# Remodelling a minibinder against a Phycicoccus CHAP domain

The surface covered by this binder consisted mostly of loops, with small contributions from helices and a strand, and it mixed aromatic, polar and acidic side chains. It belonged to a CHAP domain-containing protein from Phycicoccus, of which the sequence below may be one domain.

Target sequence: MTHVQNARPDRRSILGLGLGAAATAVTLPMLTAEPALAVSAADPVNDYPYKNSAVDQVDRWNFYTRECTSFVAWRLNRRNGISFNNYWRGVHWGNASNWINAAQQAGLRVNRTPRVGAVGVPDGHGHVAWVNRVRADGRISFEEYNWSPAYAYNHRRTAPSGWRYIHFPG

Starting minibinder, 64 residues: MPYSDPLYRLVDPSGRHIRIYADADNAYVVDRDTREEFLRFPYRDLPRILRRLRRRGFTLLPPI

Computed backbone of the complex, before any changes:
Amino acid sequence: MTHVQNARPDRRSILGLGLGAAATAVTLPMLTAEPALAVSAADPVNDYPYKNSAVDQVDRWNFYTRECTSFVAWRLNRRNGISFNNYWRGVHWGNASNWINAAQQAGLRVNRTPRVGAVGVPDGHGHVAWVNRVRADGRISFEEYNWSPAYAYNHRRTAPSGWRYIHFPG
Amino acid sequence: MPYSDPLYRLVDPSGRHIRIYADADNAYVVDRDTREEFLRFPYRDLPRILRRLRRRGFTLLPPI
Repeated sequence: MTHVQNARPDRRSILGLGLGAAATAVTLPMLTAEPALAVSAADPVNDYPYKNSAVDQVDRWNFYTRECTSFVAWRLNRRNGISFNNYWRGVHWGNASNWINAAQQAGLRVNRTPRVGAVGVPDGHGHVAWVNRVRADGRISFEEYNWSPAYAYNHRRTAPSGWRYIHFPG
Repeated sequence: MPYSDPLYRLVDPSGRHIRIYADADNAYVVDRDTREEFLRFPYRDLPRILRRLRRRGFTLLPPI
């Protein structure tokens, strides 16, 4: 998976043929109020870039592919909008079992209150999952990798008890 | 399987991949692809077992 958008071809294909620069510049101020949205609930989707890679390859965030940590790194980049990787804020995040310690070293709040965009860490397990929804009835939804099925995407709903939550910016 | 992250990832010359998981009491060796546990031993024995696996040709994948 490469490049941002329809960049490519020559400069002619990028050009909006027939568009005047002066005309477009005036309309841009109308978009200055881009919502400063915190992470919002989103439909679960397996858009993980490495879903078809071999297991045990190293992803662009320096985690092993198709592991829970790699998927959560993807979500933190894609949905929280932070440039997260295995060394974010000068902390080595490593295996999922280290993420509570790493989060505390990175100065993040860790508690038992779920929020969309938080990373859930189940008690007694080396695992991380991304909170995609907190429902009105108190149940939560996670997106995750390599829980069940192995090396694959999963979306589950559960009670929030039995989890700690790492709160990231965004 | 109690954890999604292994402590160690190993491969032998034939391309067989195994993983080692641990808790406070025990370590477990699991075939990566079948998820079958085929060895279990007290956690304190892990360094000795790891050396034995290396002598049999297993190499560690790099730590992350």

Every structure and binding effect described here was computed, not measured. Each candidate was made from, and compared with, the best design up to that point, called the baseline.

## Candidate 1: D5P

Binder Asp5 sat in a loop against target Asn95 and Ala96 and hydrogen-bonded to the Ala96 backbone. It also lay close to the like charge of target Glu67.

With D5P included, the binder was predicted to fall far short of the baseline. The variant could not be placed reliably on the target. Proline removed the charge conflict, but its ring offers no side-chain hydrogen bond and may have distorted the loop.

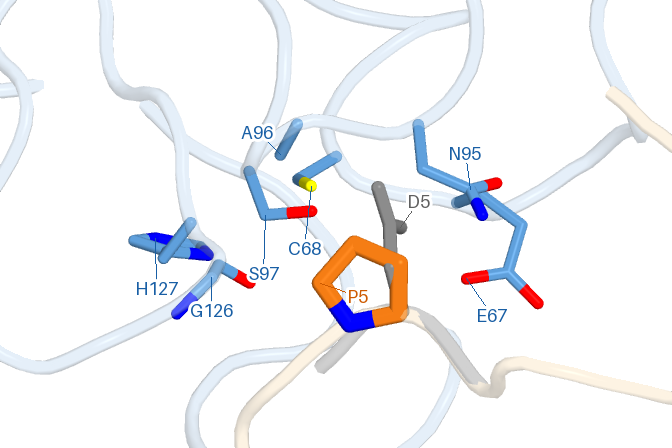
D5P laid onto the earlier design's pose, with the old side chain gray, the new one orange, and target residues including Glu67, Asn95 and Ala96 blue. These views use one predicted model apiece and draw its polar contacts as dashes; some don't hold up in repeat predictions, and the text doesn't count them.

## Candidate 2: R9I

Arg9, on the binder's first strand, formed salt bridges with target Asp56 and Glu67 and rested against target Tyr64.

Following R9I, predicted affinity decreased relative to the baseline. No dependable bound structure emerged. Isoleucine generally suits a strand, but it presumably left the target's carboxylates short of a charged partner.

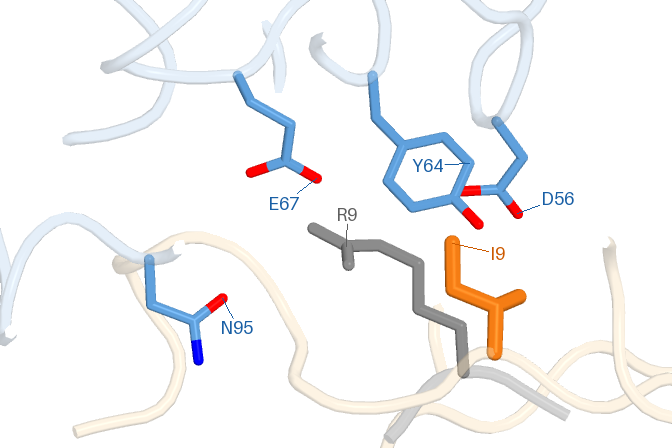
R9I with target Asp56, Tyr64, Glu67 and Asn95.

## Candidate 3: P63E/I64Y

At the binder's C-terminus, Pro63 had no steady target contact. Ile64 leaned on target Phe63 and Tyr64, and its backbone hydrogen-bonded to target His92.

The modelled affinity conferred by P63E/I64Y exceeded that of the baseline, and both substitutions were carried forward. The new binder Tyr64 lay against target Val58, Asn62 and Tyr64, with its backbone bonding to target Asn86 as well as His92. Glu63 found no lasting partner. The broad aromatic ring plausibly fitted these loops better, although neither substitution was tested alone.

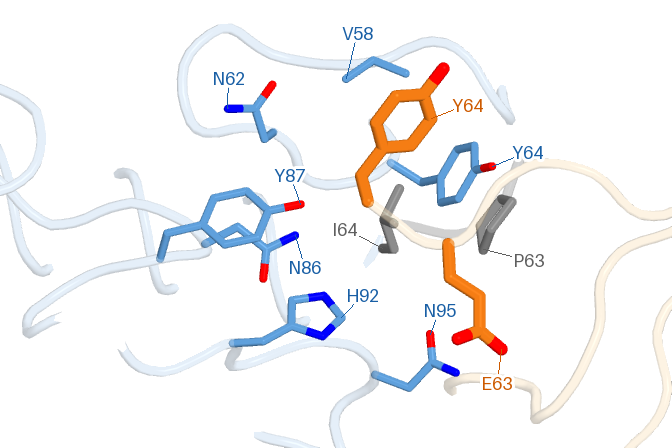
P63E/I64Y with target residues including Val58, Asn62, Tyr64, Asn86 and His92.

## Candidate 4: H17R/Y43R

His17, on the binder's second strand, only grazed target Asp56. Tyr43, in the binder's helix, made no steady contact.

In predicted binding, H17R/Y43R had the advantage over the baseline and replaced it. Arg17 formed a salt bridge with target Asp56, while Arg43 stayed off the interface. A longer, reliably positive side chain probably suited position 17, but its effect could not be separated from that of Y43R.

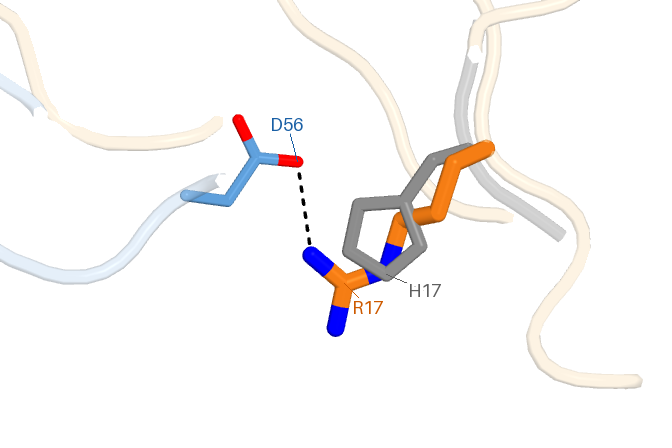
H17R beside target Asp56.

## Candidate 5: P62Y

Pro62, in the binder's C-terminal loop, hydrogen-bonded through its backbone to target Tyr64.

As long as it carried P62Y, the binder was expected to underperform the baseline badly. Its position on the target was uncertain. One possibility was that proline's restricted backbone had held the tail in a shape that tyrosine could not maintain.

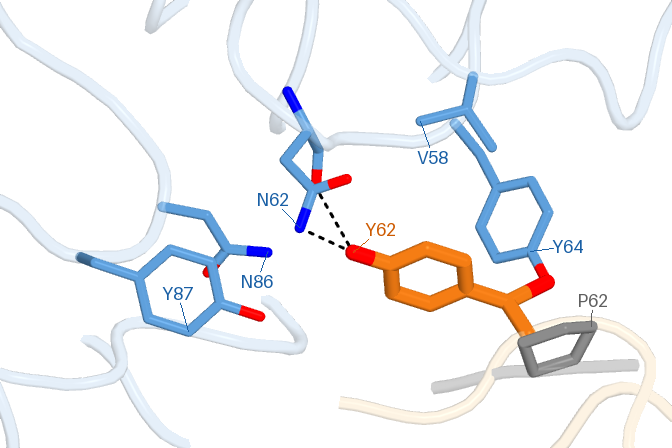
P62Y with target Val58, Asn62, Tyr64, Asn86 and Tyr87.

## Candidate 6: A24D/E36R

Ala24 and Glu36 both lay in binder loops, with no persistent target contact.

After A24D/E36R, computed affinity stayed at about the baseline level, and the baseline was left unchanged. Neither new side chain engaged the target, consistent with these positions tolerating a change of charge.

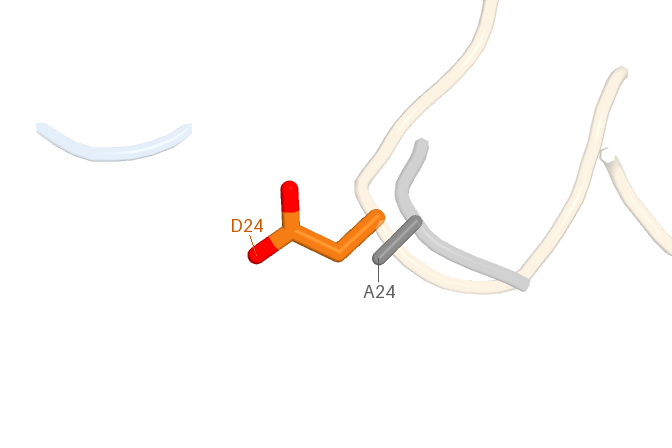
A24D, with no target residue near enough to be drawn.

## Candidate 7: R35Q

In this baseline, the binder's loop residue Arg35 hydrogen-bonded to the backbones of target Asn146 and Trp147 and to the Asn146 side chain. It also touched target Ala150.

The predicted affinity with R35Q trailed far behind that of the baseline. Gln35 kept only the Ala150 contact. Target Tyr151 gained a hydrogen bond from binder Arg19 but lost its bond to the backbone of binder Arg32. Glutamine probably lacked the reach and the spread of hydrogen-bond donors that let arginine engage the target backbone.

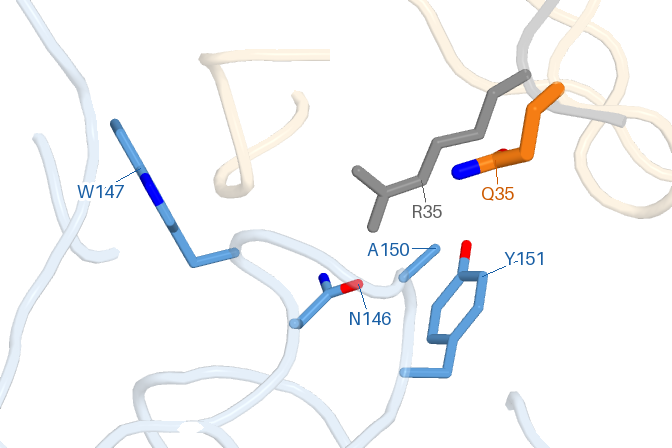
R35Q with target Asn146, Trp147, Ala150 and Tyr151.

## Candidate 8: R9E/R19Y

Binder Arg9 and Arg19, on the first and second strands, each paired with target Asp56 and Glu67. They also lay against target Tyr64 and Tyr151, respectively.

Between R9E/R19Y and the baseline, predicted binding heavily favored the baseline. The variant had no trustworthy bound arrangement. Reversing one positive charge and removing another likely spoiled the match to this acidic patch, though each substitution's share was unknown.

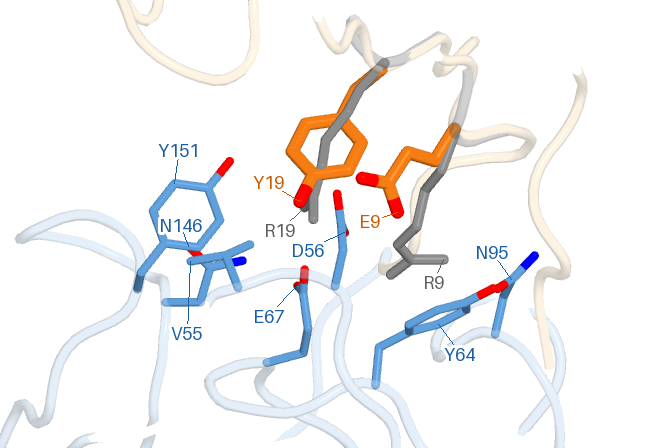
R9E/R19Y laid onto the earlier design's pose, with target residues including Asp56, Tyr64, Glu67 and Tyr151.

## Candidate 9: R35L/L61Q

Binder Arg35 bonded to target Asn146 and Trp147, while Leu61, in the binder's tail, rested on target Asp56.

With R35L/L61Q in place, the binder was predicted to underperform the baseline. Leu35 contacted target Ala150 and Tyr151, and Gln61 hydrogen-bonded to target Asp56. Binder Arg32 shifted its packing from target Val55 to Asp56. These contacts apparently did not make up for arginine's hydrogen bonds. The setback was smaller than with R35Q, but either substitution could have accounted for that.

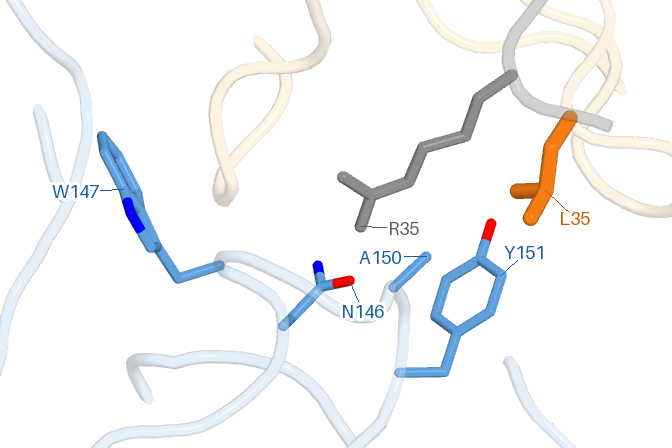
R35L with target Asn146, Trp147, Ala150 and Tyr151.

## Candidate 10: D5E

Binder Asp5, still near target Glu67, now nestled against target Cys68, Asn95 and Ala96. Its side chain bonded to the Ala96 backbone, and its own backbone to that of target Gly126.

Following D5E, modelled affinity dropped steeply from the baseline. Glu5 retained those hydrogen bonds but packed only against Asn95, and binder Ser4 traded a bond to the target's Asn146 backbone for one to Gly126. The extra methylene seemed to fit poorly in a snug site while keeping the negative charge.

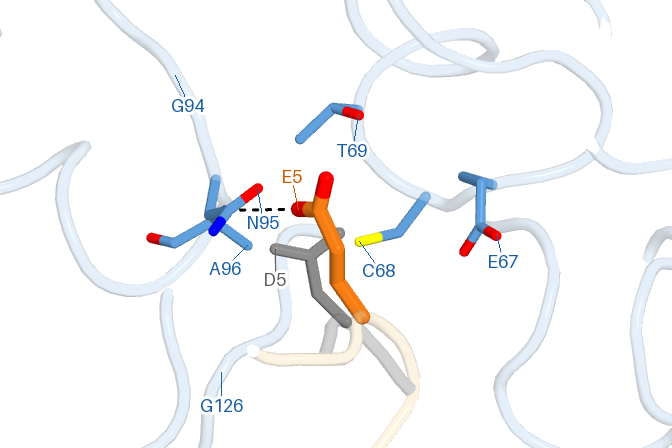
D5E with target residues including Glu67, Cys68, Asn95, Ala96 and Gly126.

## Candidate 11: A24D/E36R/F38L

The earlier loop pair returned with a substitution at Phe38, on the binder's fourth strand. None of the original residues had a steady target contact.

The computed affinity conferred by A24D/E36R/F38L surpassed that of the baseline, and all three were kept. The new residues also stayed off the target, so contacts did not explain the gain. Because A24D/E36R had tied with the same baseline, F38L made the difference, alone or in concert with them, perhaps through packing within the binder.

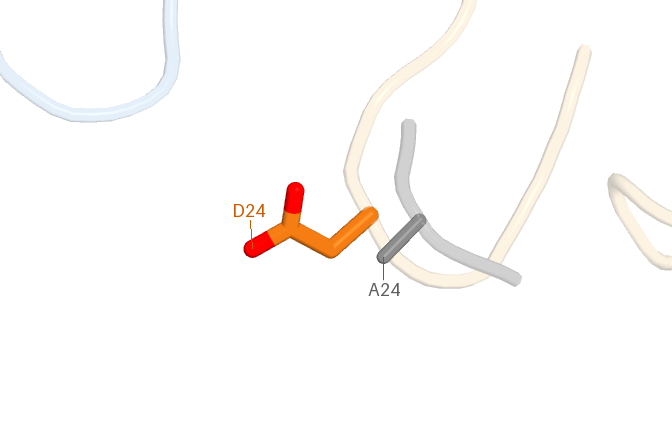
A24D, with no target residue within drawing distance.

## Candidate 12: D5N

Binder Asp5 still sat against target Cys68, Asn95 and Ala96, its carboxylate close to that of target Glu67.

Set against the baseline, D5N had the advantage in predicted binding and was carried forward. Asn5 preserved the packing and the bonds to target Ala96 and Gly126, and it now hydrogen-bonded to Glu67. Binder Arg9 also gained a bond to target Asn95. Asparagine is nearly the same size as aspartate but is neutral and can donate hydrogen bonds. It likely turned a repulsion into an attraction without the change of shape that proline or glutamate imposed.

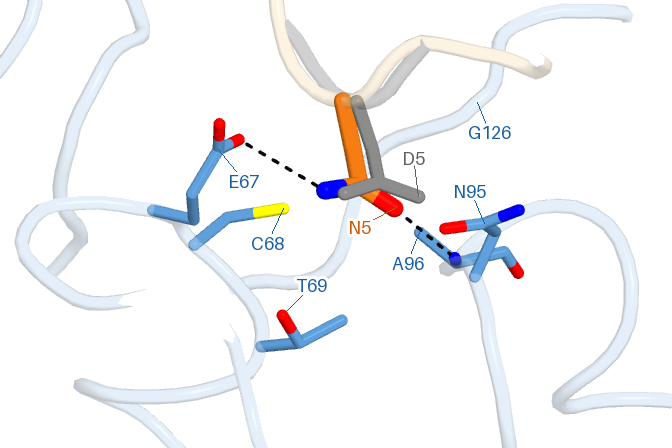
D5N with target residues including Glu67, Cys68, Asn95, Ala96 and Gly126.

## Candidate 13: V30I/P62F/Y64R

Val30, on the binder's third strand, had no regular target contact. In the tail, Pro62 bonded through its backbone to target Tyr64, and the binder's own Tyr64 covered target Val58, Asn62 and Tyr64.

Carrying V30I/P62F/Y64R, the binder was expected to bind far more weakly than the baseline. No reliable complex was obtained. The result echoed P62Y, but the loss of the terminal ring or the strand substitution could also have contributed.

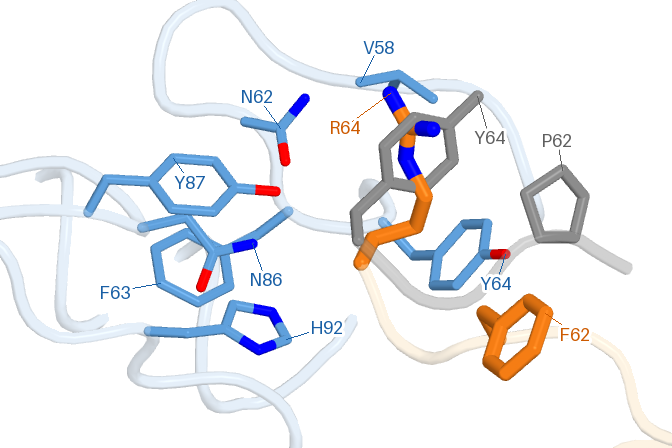
P62F and Y64R with target residues including Val58, Asn62, Tyr64 and His92.

## Candidate 14: R17Y/P62L

Binder Arg17 held a salt bridge to target Asp56, and binder Pro62 made its backbone bond to target Tyr64.

After R17Y/P62L, predicted affinity fell far below the baseline. Tyr17 scarcely reached Asp56, whereas Leu62 kept the backbone bond. Binder Arg35 lost its bonds to the backbones of target Asn146 and Trp147. Both the missing salt bridge and a looser tail were plausible causes.

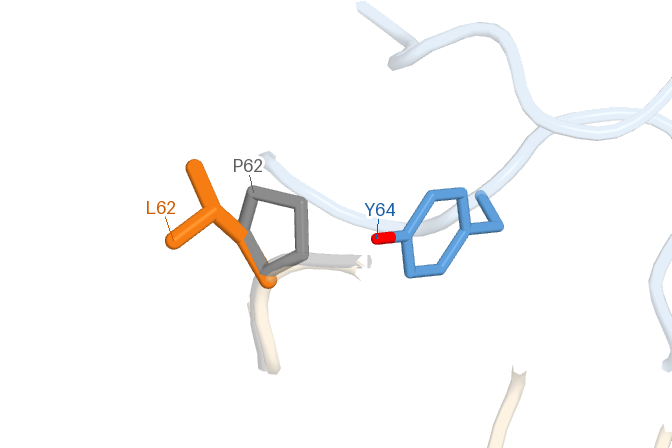
P62L beside target Tyr64.

## Candidate 15: R32M/L61F

The binder's loop residue Arg32 touched target Val55, formed a salt bridge with Asp56 and bonded through its backbone to Tyr151. Binder Leu61 lay against the same aspartate.

The modelled affinity of R32M/L61F lagged far behind that of the baseline. The placement was too uncertain to assign new contacts. Methionine could not supply the salt bridge, and phenylalanine may have crowded the aspartate, but neither effect was isolated.

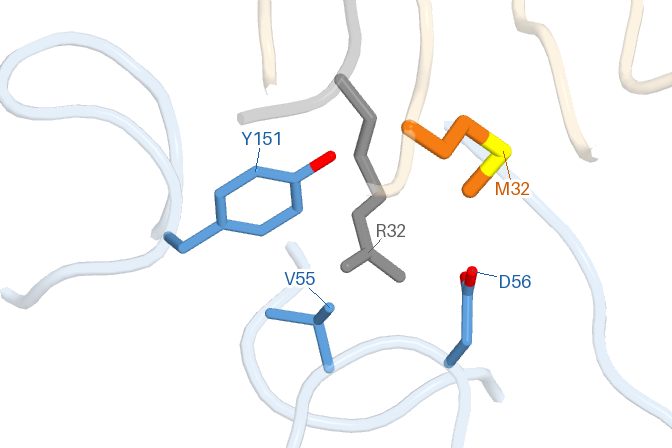
R32M with target Val55, Asp56 and Tyr151.

## Candidate 16: P62S

This substitution put a small polar residue in place of binder Pro62, whose backbone bonded to target Tyr64.

Between P62S and the baseline, the baseline had a large advantage in computed binding. Ser62 kept the bond, but other contacts shifted. Binder Glu63 bonded to target Asn95, the binder's Tyr64 backbone bonded to target Tyr87, and binder Arg32 packed against target Asp56. Meanwhile, binder Arg9 and Leu61 let go of Asp56, and binder Arg35 lost its bond to target Trp147. Since a small residue fared as poorly as bulky ones, proline's backbone constraint seemed to matter more than size.

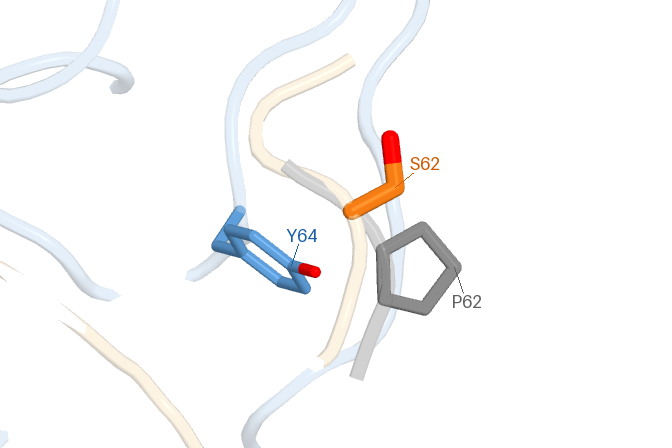
P62S beside target Tyr64.

## Candidate 17: R9E

Binder Arg9 now bonded to target Asn95, in addition to pairing with Asp56 and Glu67 and resting on the target's Tyr64.

With R9E alone, the binder was predicted to underperform the baseline by a wide margin. No credible binding geometry emerged. The loss was larger than with R9I on an earlier baseline, as would be expected if isoleucine only removed an attraction while glutamate added repulsion.

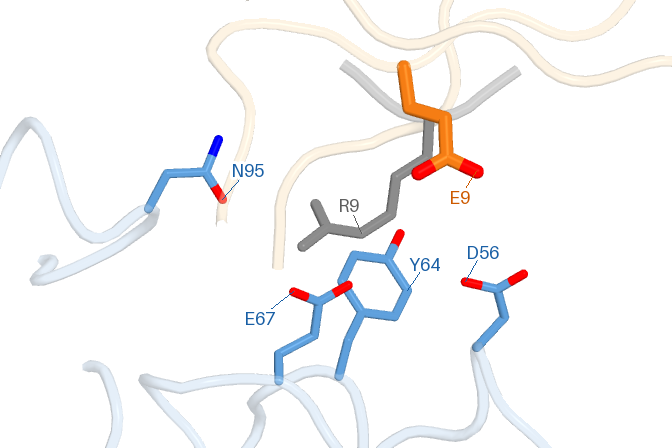
R9E with target Asp56, Tyr64, Glu67 and Asn95.

## Candidate 18: P2A/R35Q/L61Y

Pro2, near the binder's N-terminus, lay against target Trp147. Binder Arg35 bonded to the target backbone at Asn146 and Trp147, and binder Leu61 touched target Asp56.

Following P2A/R35Q/L61Y, computed affinity decreased sharply from the baseline. Ala2 kept the Trp147 contact and bonded through its backbone to target His125. Gln35 touched target Ala150 and bonded to Tyr151, while binder Tyr61 bonded to target Asp56 and packed against it and target Tyr64. Given the result for R35Q alone, losing arginine's backbone bonds probably outweighed these additions, though the other substitutions were never tested separately.

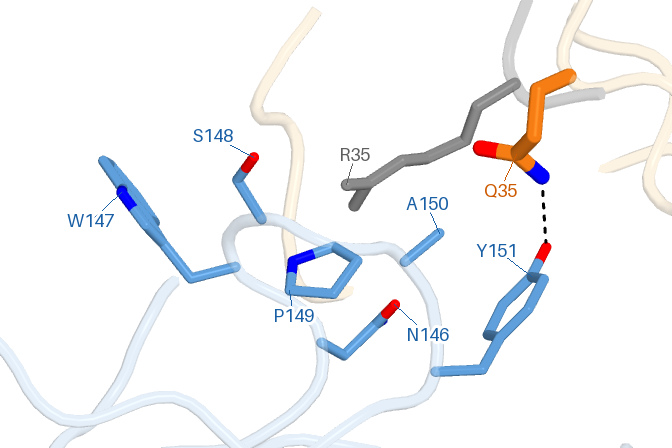
R35Q with the target loop from Asn146 to Tyr151.

## The final design

The best design overall was candidate 12, which carried D5N/H17R/A24D/E36R/F38L/Y43R/P63E/I64Y. It was predicted to bind far better than the starting design, and its interface was modelled with confidence.

Final sequence: MPYSNPLYRLVDPSGRRIRIYADDDNAYVVDRDTRRELLRFPRRDLPRILRRLRRRGFTLLPEY

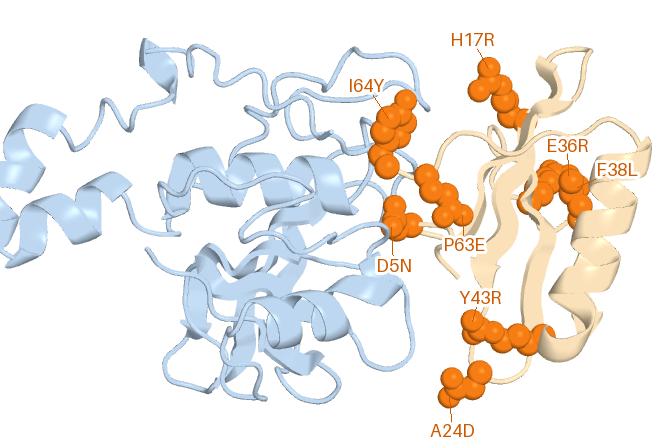
The final complex, with the target pale blue, the binder pale orange, and side chains that differ from the start shown as orange spheres.

## What this target wants from a binder

The predictions favored positive charge around target Asp56 and Glu67. Binder Arg9 and Arg19 paired with both, and Arg17 and Arg32 with Asp56, although only Arg9 was tested alone. Binder Arg35 served differently, reaching the target backbone at Asn146 and Trp147. Every candidate that replaced one of these arginines lost predicted affinity.

At binder position 5, the predictions favored asparagine, a compact, neutral donor beside target Glu67. In the tail, they favored keeping Pro62 and ending with a tyrosine, introduced alongside Glu63, over target Val58, Asn62 and Tyr64. Leu38, in the company of Asp24 and Arg36, suggested that binder positions outside the interface could also help.

The changes to avoid, by these predictions, were negative charge facing the acidic patch, loss of the interface arginines, proline or glutamate at position 5, and replacement of Pro62.